Fitting a nanobody to the loops of an acetyltransferase

The surface this nanobody covered was made mostly of loops, with a stretch of helix alongside. It belonged to an acetyltransferase from Pseudomonadota, and it offered a mix of hydrophobic side chains, polar groups and exposed backbone. All the structures and binding outcomes described here were computed, not measured.

The target sequence: MKSLLLLGGGGHCHACIDVIEAEAMYRIAGIIQPPADGMESILGYQILGSDEDLPSLLTQIPLALITVGQIKSPETRKRLFSIIKKNGGQLPVVKSPDAYCSRHATLGEGTILMHGSLINANACIGENCIINSHALIEHDARVAAHCHVSTGARINGGVSISEGCFIGSGAVIREGVEIGSGAIIGAGQIVMRDVPSGQIVRHRYD

The starting nanobody: QVQLQESGGGLVQAGGSLRLSCAASGSSIAGDNVGWYRQAPGKQREFVAISLPDLDVTAGSVKGRFTISRDNAKNTVYLQMNSLEPEDTAVYYCNVVKGRANYWGQGTQVTVSA

Folding the sequences together gives this model.
């Protein structure tokens, strides 16, 4: 069983740990966390340092998973991905045993499929993505690198999501829609038309 | 459920060597992650080394000078410290994680004189 270094110790890391333990393909070696007060361990796993320690640690633990979440920006996850690659690290695909991933789908390096997610035939998922709990990626959909498809989101057939997007919890993207790079789709949104790059789609609730 | 006892600390001149031992009792540590951490006065506890069942890892600041090793038959983990520097002066703690519980020893003092 190969050892896996986790980058990021927040709430998303907790969920990733549960998936990693359920998959049972990797041993968690420890967690990298930005400097913070007094934290000794996270769910029983030791803290091995911060981002500045990554070059040394990656020579010893070459497999890593980015466990920092993504809501407003993909930039932290993209930066960490670059650091891992520059230091010779590799990012395996991690899949919950409760996820269904079609044998006809493809998944990029460092992508995680959380519990109950479904990736249908001929879907293509890029690198460093979070396909969160109960998210649905339908047939022939494309999700580019560094995207977060959040809890229960429905990406219908043939949808194209460009790099660095956040698709909020429970959002529904109509078949064939194109989502531009860096777009942010709010929770529960029903997206019926293409979304330009960088656009934030939300509904105000007061 | 597991007790950890560190030993092997002491006073040593810069450039010298020490070997720390972490003996476990009450439960086997053969399948567990066992780490060494240290805390200098007025500083936060910092990672030194960890022994995984399949891999050993050391902090960058001590890489090449410190070596962690494991003897499962004796239920013991060791930290060999070579080329010691005054900056290595600290209390060294052994840590094991079993399930979700962290177990720590009482620590052993290492003092490196100039």

Residues are numbered sequentially along each chain, not by an antibody scheme. In the starting model, the binder's CDR2 loop reached target residues including R27, A29, Q46, L48 and Q60, while CDR3 met S41, G44 and Q46. The framework also took part, with binder Y37 against target Q46 and binder F47 against target L48. A script chose the mutations and applied them to the best design so far.

Round 1 made D54→V in CDR2, and neither the variant nor the starting design was predicted to be the better binder. The aspartate had formed a salt bridge with target R27 and a hydrogen bond with target S3, whereas valine only grazed target M1. Those polar bonds apparently added little, perhaps because they barely repaid the cost of shedding water. D54 stayed.

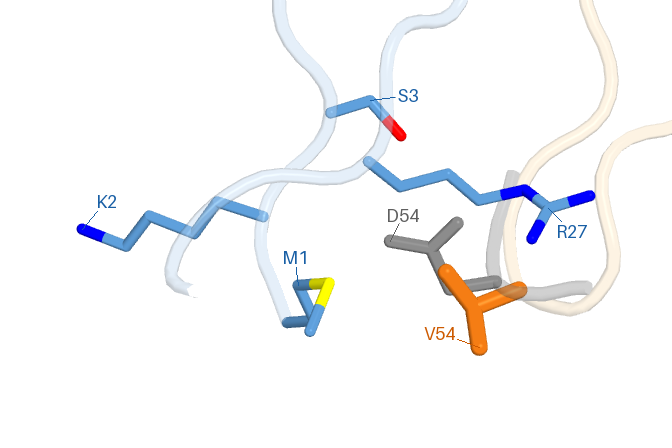
Binder D54→V near target M1, S3 and R27, with the old side chain in gray, the new one in orange and target residues in blue. In every panel, a dashed line is a polar contact in that particular model; the text counts only contacts that most of the models share.

Round 2 tried I50→V in CDR2, which was computed to destabilize binding. Isoleucine had rested against target Q46 and L48, and valine, one carbon shorter, hardly reached either. That extra carbon probably supplied useful close packing, and I50 was retained.

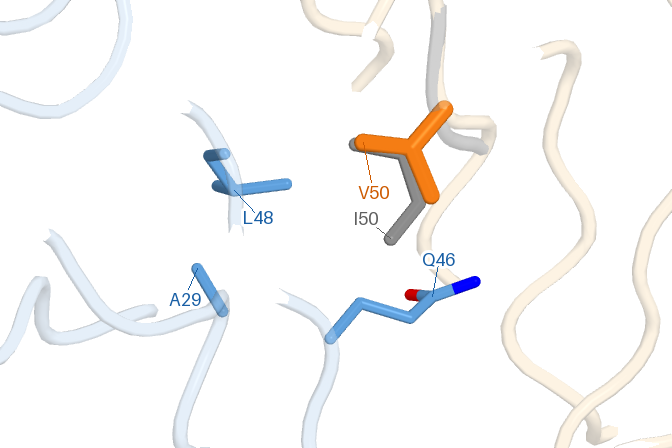
Binder I50→V beside target A29, Q46 and L48.

Round 3 introduced V57→H in CDR2. Taken on its own, it was predicted to disfavor binding strongly. Valine had nestled against target Q60 and I61, at the end of the helix. The histidine variant could not be placed on the target with confidence, so no new contacts explain the result, although a larger, more polar ring may have fitted poorly. It was dropped.

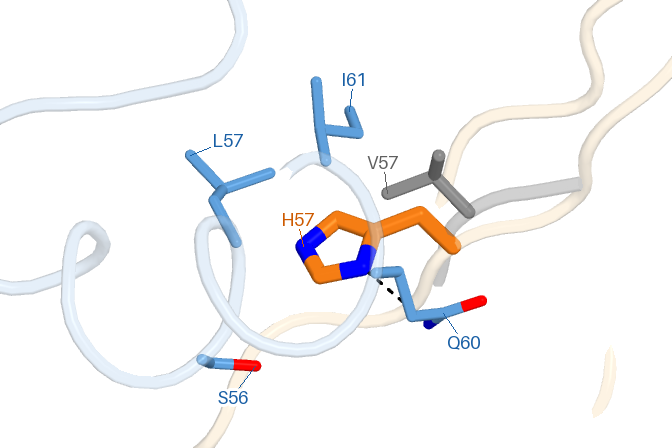
Binder V57→H with target S56, L57, Q60 and I61.

Round 4 made V57→Y, and the complex was expected to be far looser than with the best design so far. Tyrosine lay against target S56, L57 and Q60, forming hydrogen bonds to S56 and the backbone of L57. However, the contact with target I61 disappeared, as did the bond from the backbone of binder T58 to target Q60. As with histidine, the ring may have been too bulky for the loop to sit properly. V57 stayed.

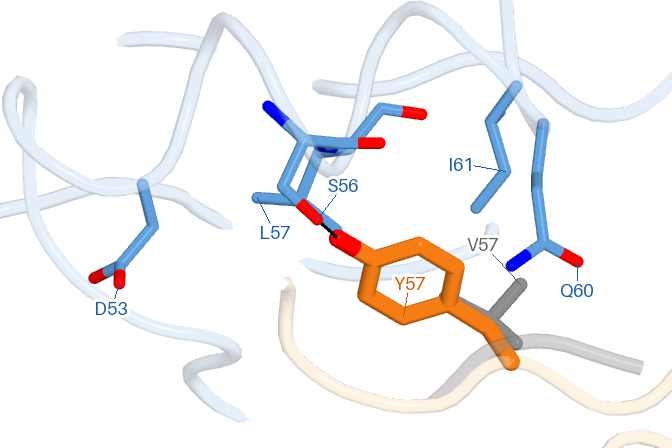
Binder V57→Y among target S56, L57, Q60 and I61.

Round 5 tested I50→W, and the predicted change in binding was a large decrease. Tryptophan still pressed on target Q46 and L48 and added a hydrogen bond to the backbone of target A29, so the contacts alone do not explain the loss. Together with valine, it suggested a space suited to a side chain of about isoleucine's size. I50 was kept.

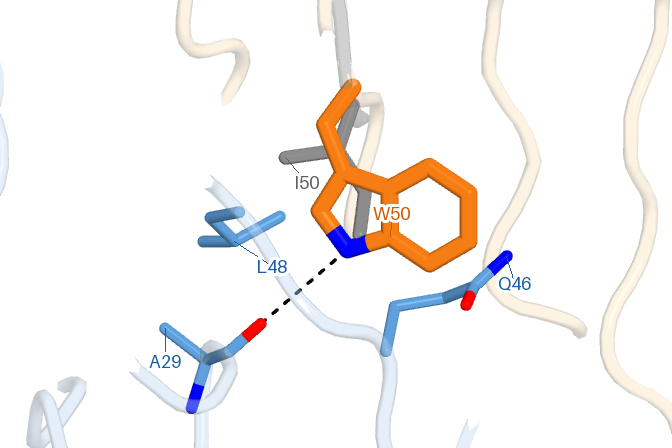
Binder I50→W beside target A29, Q46 and L48.

Round 6 brought R100→L in CDR3, which won on predicted binding against the best design so far. Arginine had only brushed target L43 and G44, while leucine settled against L43. A hydrophobic partner probably suited that target leucine better than a long, flexible, charged one did. R100→L was carried forward.

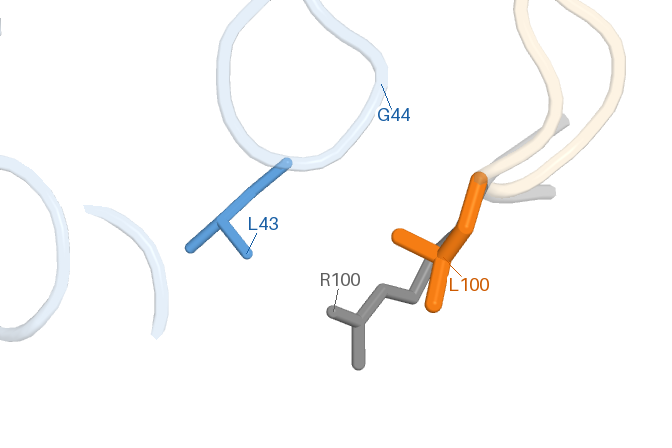
Binder R100→L next to target L43 and G44.

Round 7 made A59→F in CDR2. Of the two, the best design so far was predicted to be much the better binder. Alanine had sat lightly against target S56. Phenylalanine leaned on target L57, and binder W104 gained contact with target E40. But binder I50 lost its packing against target Q46 and L48, and a backbone hydrogen bond from binder N33 to Q46 broke. Making room for the ring seemingly disturbed more valuable contacts, and A59 stayed.

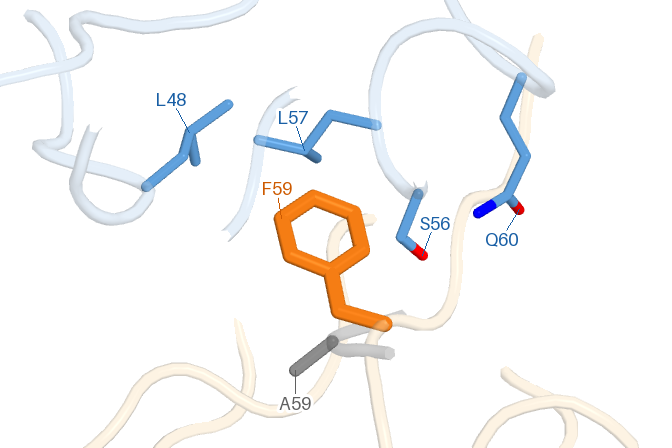
Binder A59→F with target L48, S56, L57 and Q60.

Round 8 combined L55→I/L100→Y, in CDR2 and CDR3, and the pair was computed to be destabilizing for binding. Either side chain at position 55 merely skimmed target S3, Q60 and I61. At position 100, tyrosine traded leucine's packing against target L43 for glancing contact with E21, L43 and G44. That was a plausible source of the loss, but neither mutation was tested alone. Both were discarded.

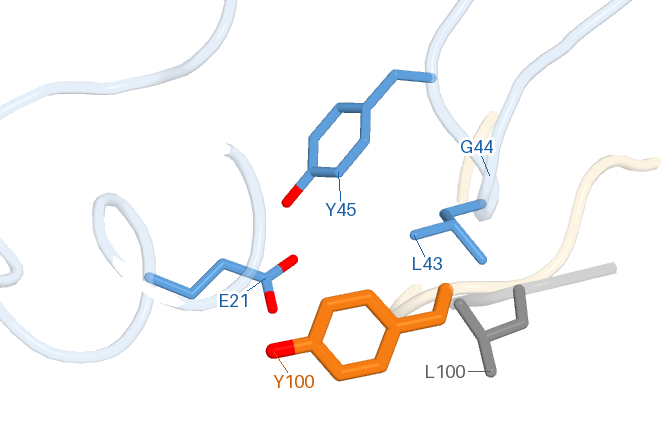
Binder L100→Y near target E21, L43, G44 and Y45.

Round 9 tried G99→I in CDR3, which by itself appeared to disfavor binding in the model. Like glycine, isoleucine scarcely met target G44. Binder V97 picked up contact with target S41, but binder L100 lost its hold on target L43. The branched side chain may have reshaped the loop at its neighbor's expense. It was not kept.

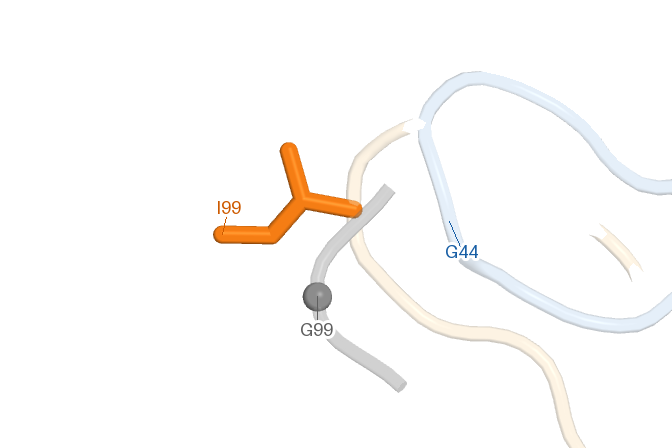
Binder G99→I beside target G44.

Round 10 paired D54→N/N95→Y, in CDR2 and CDR3, giving a complex expected to be looser than with the best design so far. Asparagine at 54 lost the bonds to target S3 and R27. Tyrosine at 95 replaced a hydrogen bond to target Q46 with packing. Binder Y37 gained a hydrogen bond to Q46 and binder W104 met target E40, while binder N33 lost its backbone bond to Q46. Since position 54 had tolerated valine, the reshuffling around Q46 was a reasonable suspect, though unproven. Neither mutation was adopted.

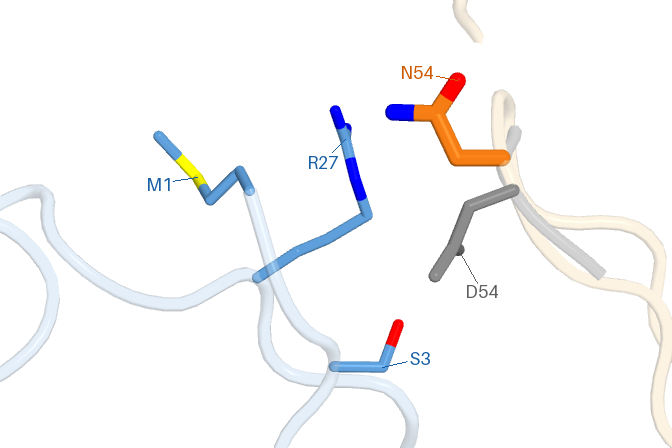
Binder D54→N near target M1, S3 and R27.

Round 11 made D56→Y in CDR2, with essentially no change in predicted binding. Both side chains made only marginal contact with target Q60, so the ring apparently found little to use. Binder D54 lost its hydrogen bond to target S3, again suggesting that this bond mattered little. D56 remained.

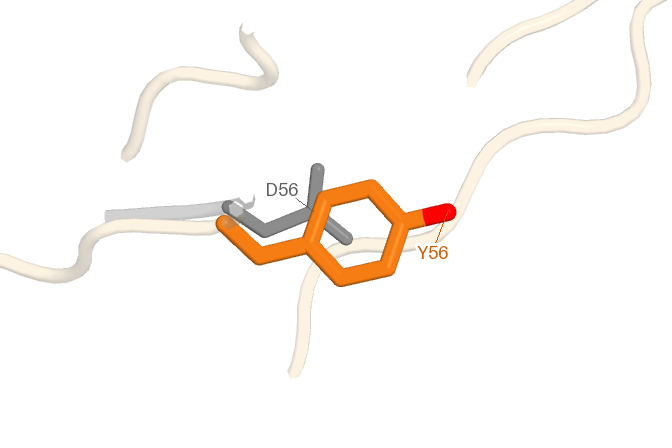
Binder D56→Y, with no target residue close enough to be drawn.

Round 12 tested N33→K/L55→P, in CDR1 and CDR2, and lost to the best design so far on predicted binding. Position 33 exchanged its backbone hydrogen bond to target Q46 for a bond to the backbone of target G44. Proline at 55 kept only a faint touch on target S3. Binder P53 came away from target R27 and binder D54 lost its bond to S3, although the D54 backbone bonded to R27 and binder K63 met target Q60. Either the lost Q46 bond or proline's backbone constraint could have been responsible. Both mutations were dropped.

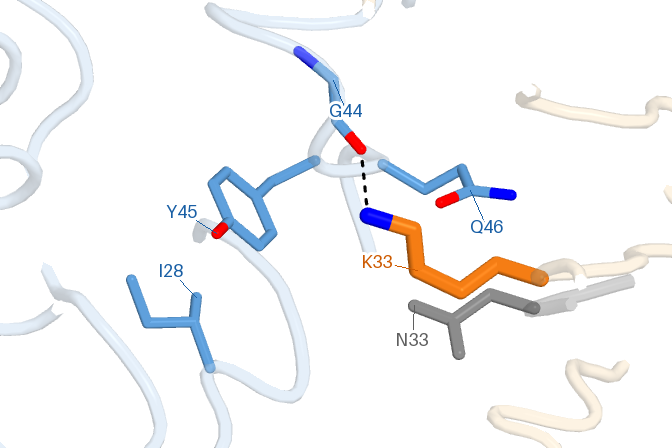
Binder N33→K with target I28, G44, Y45 and Q46.

Round 13 introduced G35→D in CDR1, and the better predicted binder was the best design so far, by a wide margin. Glycine had hardly touched target Q46, whereas aspartate both pressed against it and hydrogen-bonded to it. In exchange, Q46 lost its backbone bond from binder N33 and its packing with binder I50. Glycine probably left room that Q46 needed, and burying a charge there may have added to the cost. G35 stayed.

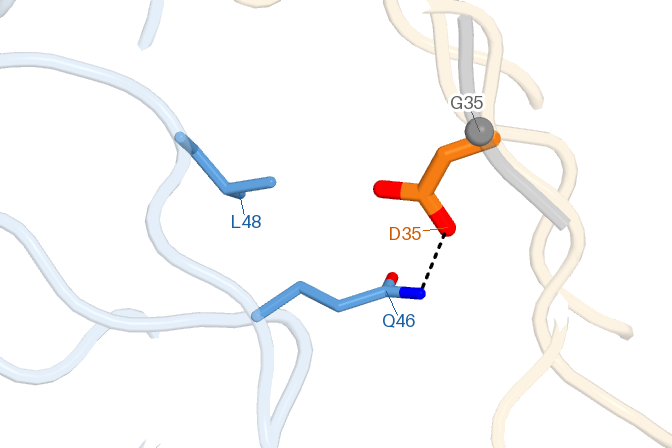
Binder G35→D beside target Q46 and L48.

Round 14 made N102→D in CDR3, which was computed to stabilize binding. Asparagine had hydrogen-bonded to target S41. Aspartate kept that interaction, bonded to the S41 backbone too, and sat snugly against the residue. Elsewhere, the backbone of binder G60 bonded to target S56, and binder D54 let go of target S3. A carboxylate can accept hydrogen bonds from both a serine hydroxyl and a backbone NH, which likely suited this loop. N102→D was carried forward alongside R100→L.

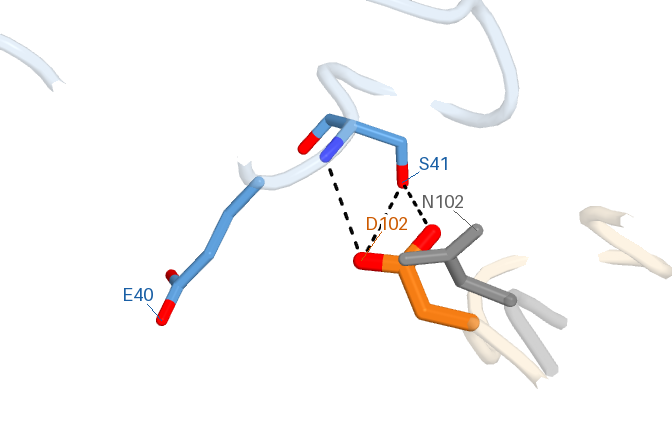
Binder N102→D next to target E40 and S41.

Round 15 tried D32→L in CDR1, and on its own it appeared neutral for modelled binding. Neither side chain made lasting contact with the target, so leucine presumably had no target surface to bury itself against. D32 was left in place.

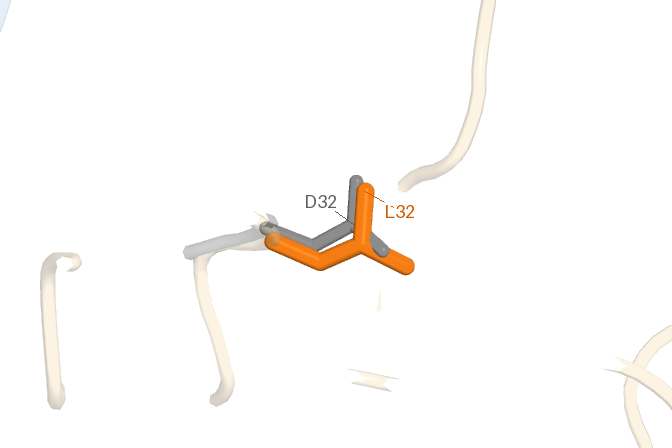
Binder D32→L, with no target residue near enough to be shown.

Round 16 combined T58→Y/G99→D, in CDR2 and CDR3, and the complex was predicted to be tighter than with the best design so far. Tyrosine preserved threonine's backbone hydrogen bond to target Q60. Aspartate at 99 had no consistent target contact, where glycine had grazed G44. Binder K63 gained packing against Q60, while binder G60 lost its bond to target S56. These contacts do not clearly explain the gain, and neither mutation can be credited alone. Both were kept.

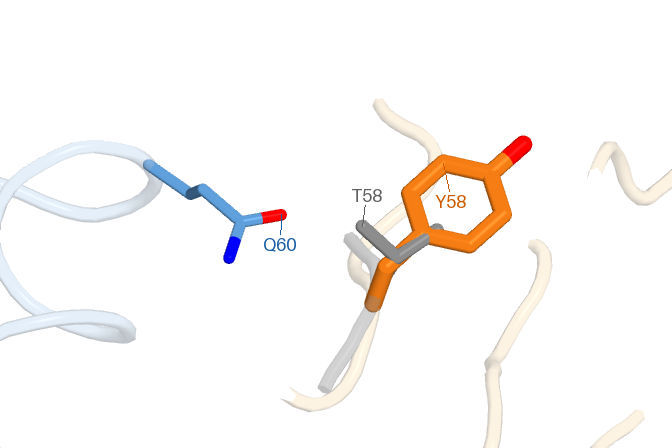
Binder T58→Y beside target Q60.

The best design overall carried T58→Y/G99→D/R100→L/N102→D. It was predicted to bind far better than the starting nanobody, and its interface was modelled with confidence.

The final sequence: QVQLQESGGGLVQAGGSLRLSCAASGSSIAGDNVGWYRQAPGKQREFVAISLPDLDVYAGSVKGRFTISRDNAKNTVYLQMNSLEPEDTAVYYCNVVKDLADYWGQGTQVTVSA

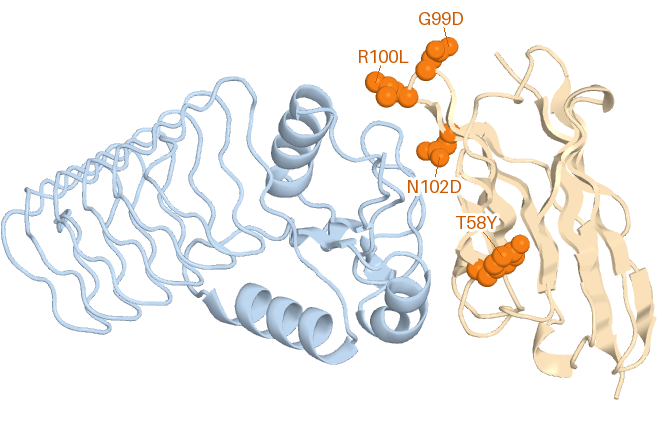
The whole final complex, with the target in pale blue, the binder in pale orange and side chains that differ from the start as orange spheres.

For this target, the predictions favored a binder that fitted closely around Q46 and L48. On the binder, that meant a medium-sized hydrophobic isoleucine at 50, glycine leaving space at 35, and hydrogen bonds to Q46 from N95 and the backbone of N33. Binder Y37, F47 and V97 also lined this area, though they were never varied. Near target Q60 and I61, the models preferred compact side chains, valine at 57 and alanine at 59, with the backbone of 58 bonded to Q60. In CDR3 they favored an aliphatic leucine at 100 against target L43 and a short, acidic hydrogen-bond acceptor at 102 for target S41. Binder Y58 and D99 were supported only as a pair.

The changes to avoid, by these predictions, were rings at binder positions 50, 57 and 59, a shorter side chain at 50, aspartate at 35 and isoleucine at 99. The single mutations at 32, 54 and 56 made little difference. Several of the largest predicted losses came with new contacts at the mutated site, so the models favored additions that left the existing fit around target Q46, L48 and Q60 intact.